Mutations in an antibody Fv modelled against a JAB1/MPN/MOV34 domain protein

The target was a JAB1/MPN/MOV34 metalloenzyme domain-containing protein from Sphingomonadales.

Target sequence (residues cited without a prefix): MWVMEIEVTSAVLKRLRSEAERAAPEECCGILLGGGNSIADALPAANVAQDPRRHFEVDPQTLVDAHRAARAGGPEVAGYYHSHPMGPAFPSATDRAMASGDGRIWAIIGKDDVTFWRDGEEGFLRLSCRLRER

Starting Fv (heavy chain H:, light chain L:, each numbered sequentially): VH: QVQLVQSGGGLVKPGGSLRLSCAASGFTLSNYQMSWIRQAPGKGLEWVSDIFQDGNIIEYADFVKGRLTISRDNVKNSMYLHMNSLRVEDTAVYYCARIGGRRYVWGQGTLVTVSA VL: EIVMTQSPGTLSLSPGETATLSCRASQMLDDYAIAWYQQRRGQAPRLLIYGDTKRATDTPDRFRGSGSGTDFILTISRLEPEDFAVYYCQYESDFRMTFGQGTKLEIK

Backbone model:
Amino acid sequence: MWVMEIEVTSAVLKRLRSEAERAAPEECCGILLGGGNSIADALPAANVAQDPRRHFEVDPQTLVDAHRAARAGGPEVAGYYHSHPMGPAFPSATDRAMASGDGRIWAIIGKDDVTFWRDGEEGFLRLSCRLRER
Amino acid sequence: QVQLVQSGGGLVKPGGSLRLSCAASGFTLSNYQMSWIRQAPGKGLEWVSDIFQDGNIIEYADFVKGRLTISRDNVKNSMYLHMNSLRVEDTAVYYCARIGGRRYVWGQGTLVTVSA
Amino acid sequence: EIVMTQSPGTLSLSPGETATLSCRASQMLDDYAIAWYQQRRGQAPRLLIYGDTKRATDTPDRFRGSGSGTDFILTISRLEPEDFAVYYCQYESDFRMTFGQGTKLEIK
């Protein structure tokens, strides 16, 4: 009943997996673009965390630019992604601490899977994913 | 109204077994990371175990050594702590908790007493 | 293995005063790894602070978390009678939790 579904394009999934492989053993990160329940693009960002092997921090300029583009009529910022190269595709304590409860989508890329979460006021809620060509 | 209601505690002899229950209402338990945390009389909090949203990942504290196992029944919207080979040092109040976000939800605690 | 050591063990103060509770880690911790809990007598713990400094839901603004690395502090300004309780710091990493032994804040 409480499980929510999102739509993700195959291109986004391929991009996320490729970015995670490229960055390992460091965490990759970036921005998900689309609507409230749909992810149509992913925008890679530099991980500017002090220890990128254990944490991620999206480059602030990339985030500001994505919001400016959305205000100018471009795609909305639907959420964020990052990888756990050494761990499961589940939110860590640090992920929970950094989450603001703003309803945005988080994608987490683990070794064997990509998982999607809604950042709710009551915590991360696991989302089911439906693949879409557009 | 969101709550966790615990049951199943009691007095048991060393080497014995017990099952603690934690029933959720007002939310779907399997959508959240859930935790067992215990507190021996007069002592501090001690983490026991977590079960993650789809049940694929379960973590235990080192002291558990296979004696305590966590499980979940999605139909009953409940989780359990199966306790075996209990020792006197396992005497504690056991709390279940929903982890996540800016608010954790706690059960009321269940006392387990292990004595000869 | 990381050990969290809290000090003092007991702190005796009067309402209206400011409490300073310390939590020391046995090694450098990553940012955003610390939470603070309040436990009143006979009650389950309550999350007060997470991510080192962020107040949980319904945490009054008189509760402030600070510190980094190995030294973390919970400051409680303008103590109210309901603030006299036991406080725990907690570190969480790699999906595992470690609690400090607690500081009892009691009325003088």

Nothing was tested at the bench, and all structures and effects on binding are model predictions.

1. Mutating H:Ile57 to Tyr was predicted to boost binding greatly. Isoleucine at this CDR-H2 position had packed against Phe90 alone, whereas tyrosine reached both Pro88 and Phe90, and L:Phe95 gained contact with Pro91. The broad ring probably covered this loop better, since proline and phenylalanine offer flat, nonpolar surfaces. This variant became the working design.

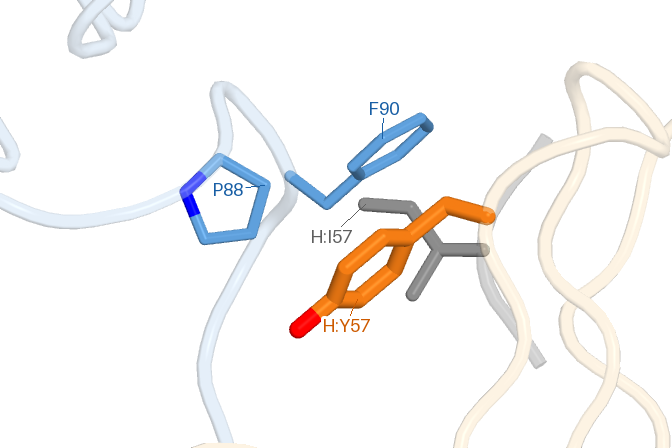
H:Ile57 to Tyr beside Pro88 and Phe90, with the old side chain gray, the new one orange and target residues blue. Each close-up shows one of several predicted models, with close polar atoms joined by dashes; the text counts only contacts that most of the models share.

2. Changing H:Asn31 to Asp in CDR-H1 left predicted binding essentially unchanged. Asparagine had rested against Leu125, while aspartate only grazed Phe124 and Leu125. The new charge found no partner, and the lost packing apparently mattered little. Asparagine was retained.

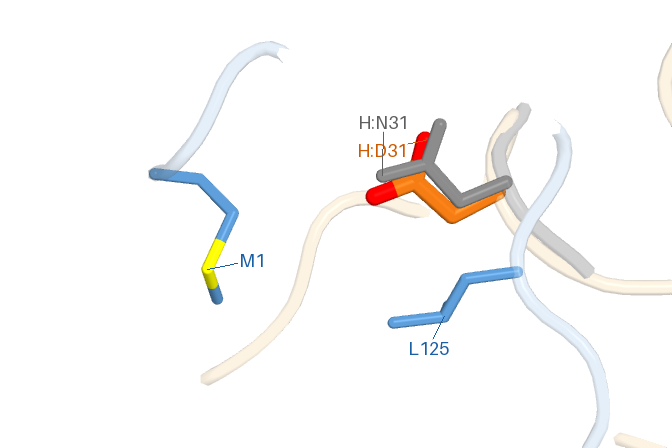
H:Asn31 to Asp, shown with Met1 and Leu125.

3. The variant combining H:Tyr32 to His with L:Phe95 to Tyr was expected to be a stronger binder. In CDR-L3, tyrosine kept the packing against Pro88, Phe90 and Ser92 and added hydrogen bonds to His84 and the Phe90 backbone. The histidine in CDR-H1, like its predecessor, made only glancing contact, while H:Gln53 gained a hydrogen bond to the Phe124 backbone. The added polar contacts plausibly helped, although neither mutation was tried alone. Both entered the working design.

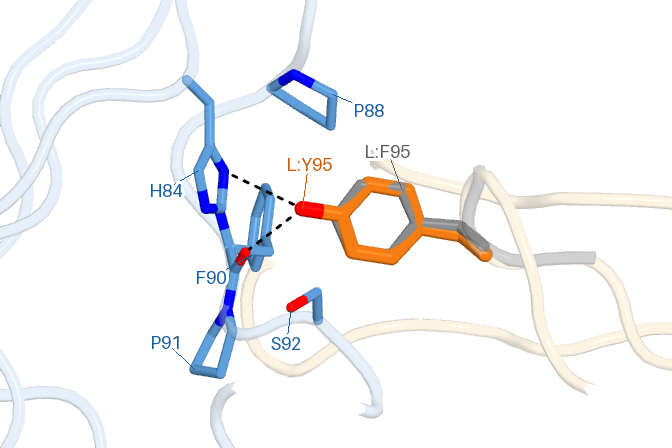
L:Phe95 to Tyr among His84, Pro88, Phe90, Pro91 and Ser92.

4. Together, L:Gly51 to Leu and L:Tyr95 to Arg were predicted to diminish binding sharply. The variant could not be placed reliably on the target, so its contacts were unknown. Arginine removed the ring that had lain against the loop around Phe90, and leucine added bulk where CDR-L2 passed close to Ala97. Either might have been responsible, and both were discarded.

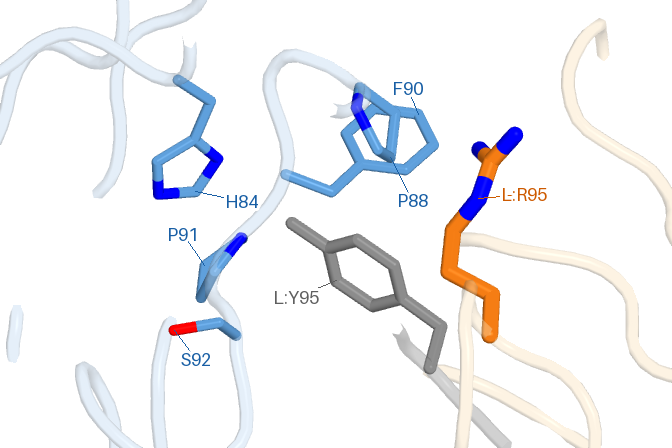
L:Tyr95 to Arg, shown with His84, Pro88, Phe90, Pro91 and Ser92.

5. A much weaker binder was expected from H:His32 to Leu with L:Glu92 to Trp. No dependable model of the complex emerged. The histidine had only brushed Glu122 and Leu125, but the CDR-L3 glutamate had packed on Ala93 and formed a salt bridge with Arg96. Replacing that acid with a bulky, neutral ring was the likelier cause, though this was not isolated. The working design stayed as it was.

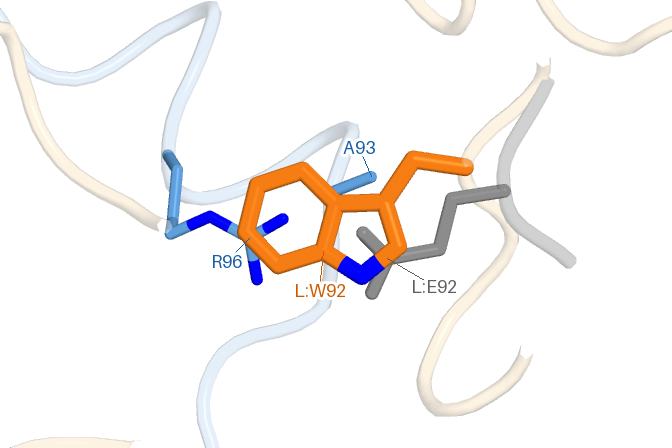
L:Glu92 to Trp near Ala93 and Arg96, with the variant overlaid on the earlier design's pose.

6. Introducing H:Asp54 to Gly, H:Asn56 to Asp and L:Tyr32 to Leu was predicted to boost binding. In CDR-H2, H:Asp56 formed a salt bridge with Arg126, where asparagine had made no lasting contact, and the H:Gln53 backbone gained a hydrogen bond to the same arginine. H:Gly54 gave up the aspartate's packing on Phe90 and lightly touched Arg126. In CDR-L1, leucine kept the contact with Thr94 but lost Met98. Engaging Arg126 may have outweighed these losses, though the individual contributions could not be separated. All three mutations were carried forward.

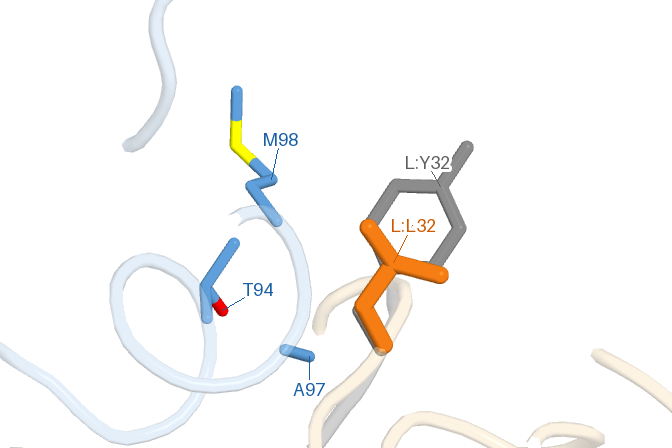
L:Tyr32 to Leu beside Thr94, Ala97 and Met98.

7. With H:Gly100 to Leu and L:Ala33 to Pro, the variant was expected to be a weaker binder. The CDR-H3 glycine had skimmed Arg96, Glu122 and Gly123. Leucine packed against Arg96, but H:Arg98 lost its packing on Glu122, and L:Leu32 lost Thr94. Position L:33 had no persistent target contact before or after. Added bulk in CDR-H3 or a stiffer CDR-L1 backbone may have displaced these neighbours. Neither mutation was kept.

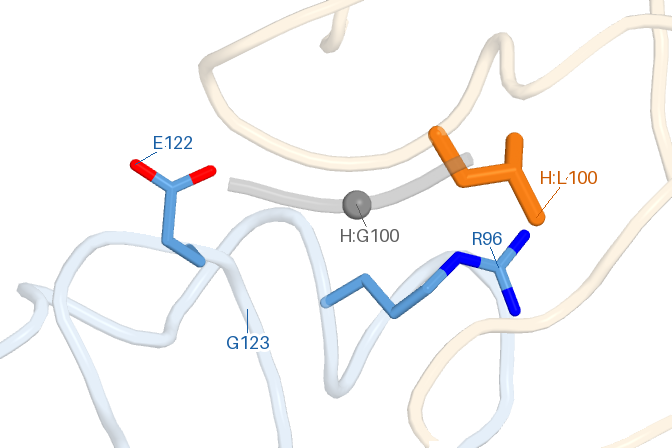
H:Gly100 to Leu with Arg96, Glu122 and Gly123.

8. Pairing H:Gly101 to Leu with L:Glu92 to Val was predicted to diminish binding. Where glycine had grazed Glu121 through Gly123, leucine packed on Arg96, Ala99 and Glu121, but H:Arg98 again lost its packing on Glu122. Valine still met Ala93 but, being uncharged, could not keep the salt bridge with Arg96. The extra nonpolar contact apparently failed to repay these losses, and the variant was set aside.

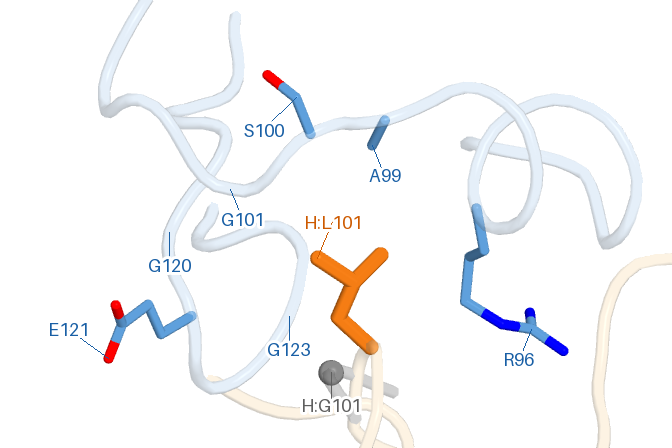
H:Gly101 to Leu among the target's Arg96, Ala99, Ser100, Gly101, Gly120, Glu121 and Gly123.

9. H:Thr28 to Ala with L:Tyr95 to Trp made little difference to predicted binding. Neither residue at H:28 engaged the target consistently. Tryptophan preserved the loop packing, extended it to Gly87 and hydrogen-bonded to the backbone of both Phe90 and Pro91, but it only packed against His84, where tyrosine had formed a hydrogen bond. The site thus seemed to accept either polar aromatic ring. The working design was unchanged.

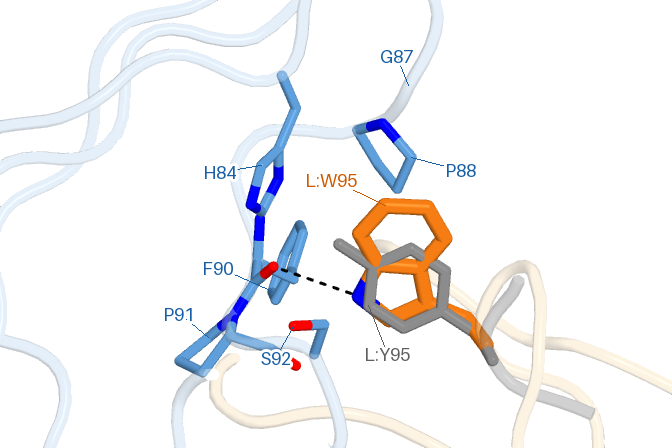
L:Tyr95 to Trp with His84, Gly87, Pro88, Phe90, Pro91 and Ser92.

10. The H:Tyr57 to Met variant was expected to bind about as well as the working design. Methionine packed on both Pro88 and Phe90, as tyrosine had. This suggested that the advantage over isoleucine lay in reaching both residues and did not require a ring. Tyrosine remained in place.

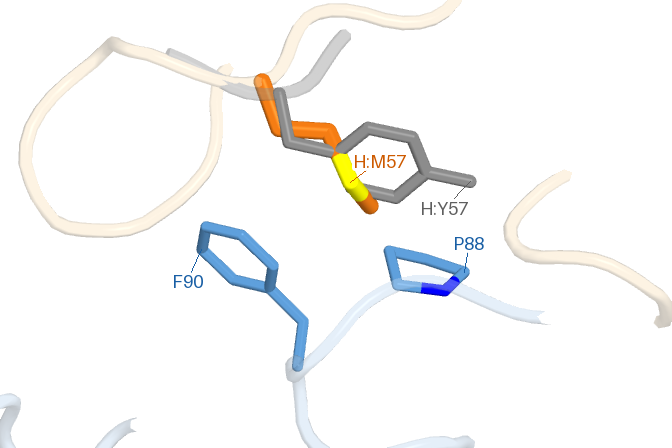
H:Tyr57 to Met against Pro88 and Phe90.

11. H:Asn31 to Asp, repeated on the current working design, had no appreciable effect on predicted binding. Asparagine had brushed Phe124, Leu125 and Arg126, and aspartate brushed Met4, Phe124 and Leu125. No salt bridge with Arg126 appeared, consistent with a peripheral position, and the mutation was not adopted.

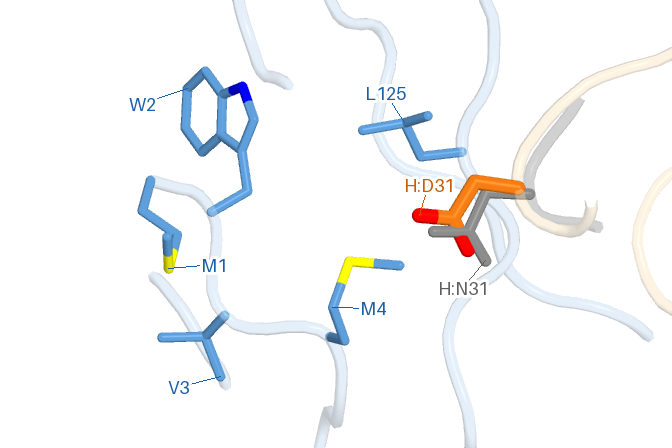
H:Asn31 to Asp, shown with Met1, Trp2, Val3, Met4 and Leu125.

12. Predicted binding held steady with L:Asp31 to Thr and L:Glu92 to Asp. Threonine kept the CDR-L1 backbone hydrogen bond to Thr94 and added a hydrogen bond to His55, while H:His32 settled against Leu125. Although shorter than glutamate, aspartate preserved both the Ala93 packing and the Arg96 salt bridge, suggesting that charge mattered more than length at L:92. The added contacts brought no evident benefit, and neither mutation was retained.

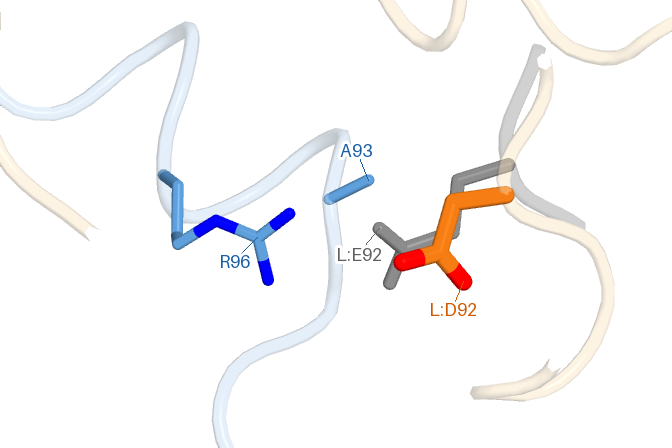
L:Glu92 to Asp beside Ala93 and Arg96.

13. The combination of H:Phe27 to Val, H:Gln53 to Pro and L:Tyr95 to Glu was predicted to diminish binding severely. Position H:27 stayed out of regular contact with the target. Proline kept the Trp117 packing and the backbone hydrogen bond to Arg126, but lost glutamine's packing on Arg126 and its hydrogen bond to the Phe124 backbone. Glutamate held none of the tyrosine's contacts, and H:Arg98 no longer packed on Glu122. Losing the ring at L:95 probably contributed, though blame could not be apportioned. The variant was dropped.

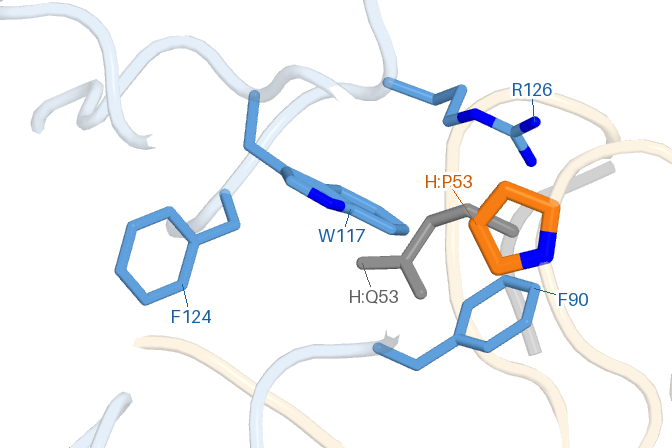
H:Gln53 to Pro with Phe90, Trp117, Phe124 and Arg126.

14. A variant carrying H:Tyr57 to Lys, H:Gly101 to Ser and L:Tyr50 to Arg was expected to be a weaker binder. Lysine kept Phe90 but lost Pro88, and serine, like glycine, made only faint contacts around Glu122. The framework residue L:Tyr50 had packed on Ala97, whereas arginine lay against Arg96, bringing positive charges together. L:Asp30 also lost its packing on His55, and L:Tyr95 its hydrogen bond to His84. Repulsion and poorer loop coverage were both plausible causes, and none of the mutations was kept.

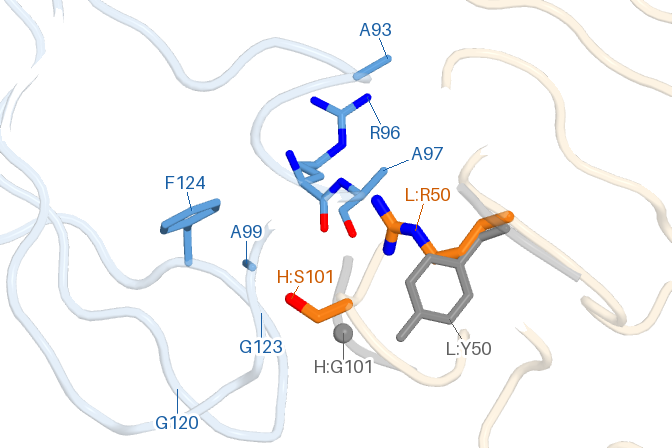
H:Gly101 to Ser and L:Tyr50 to Arg, with Ala93, Arg96, Ala97, Ala99, Gly120, Gly123 and Phe124.

The best design overall was variant 6, which accumulated H:Tyr32 to His, H:Asp54 to Gly, H:Asn56 to Asp, H:Ile57 to Tyr, L:Tyr32 to Leu and L:Phe95 to Tyr. Its interface was modelled with confidence, and it was expected to be a much stronger binder than the starting Fv.

Final sequence: VH: QVQLVQSGGGLVKPGGSLRLSCAASGFTLSNHQMSWIRQAPGKGLEWVSDIFQGGDYIEYADFVKGRLTISRDNVKNSMYLHMNSLRVEDTAVYYCARIGGRRYVWGQGTLVTVSA VL: EIVMTQSPGTLSLSPGETATLSCRASQMLDDLAIAWYQQRRGQAPRLLIYGDTKRATDTPDRFRGSGSGTDFILTISRLEPEDFAVYYCQYESDYRMTFGQGTKLEIK

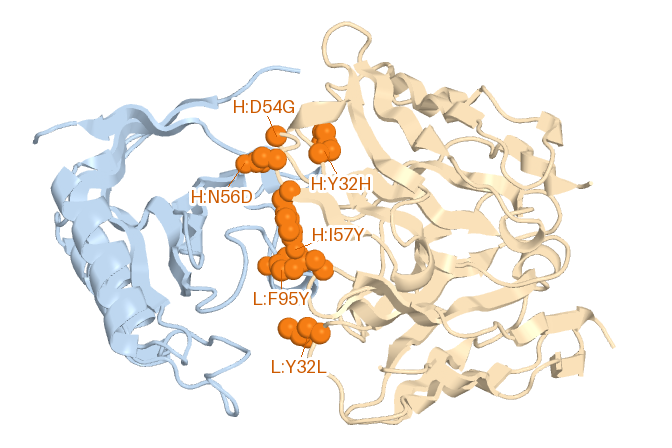
The final complex, with the target pale blue, the binder pale orange and side chains that differ from the start as orange spheres.

Overall, the predictions favored covering the loop around Pro88 and Phe90 with H:Phe52, a long uncharged side chain at H:57 (Tyr or Met) and a polar aromatic at L:95 (Tyr or Trp). They also favored complementary charges: Glu or Asp at L:92 for Arg96, H:Asp56 for Arg126, L:Asp30 for Arg54 and H:Arg98 for Glu122. H:Gln53 supplied packing and hydrogen bonds along Phe124 to Arg126, while H:Gln33 and H:Ile99 flanked Arg96. Changes to avoid, all inferred from combined mutations, were charged residues at L:95 or H:57, loss of the acid at L:92, positive charge beside Arg96, proline at H:53 or L:33, and bulk in place of H:Gly100, H:Gly101 or L:Gly51.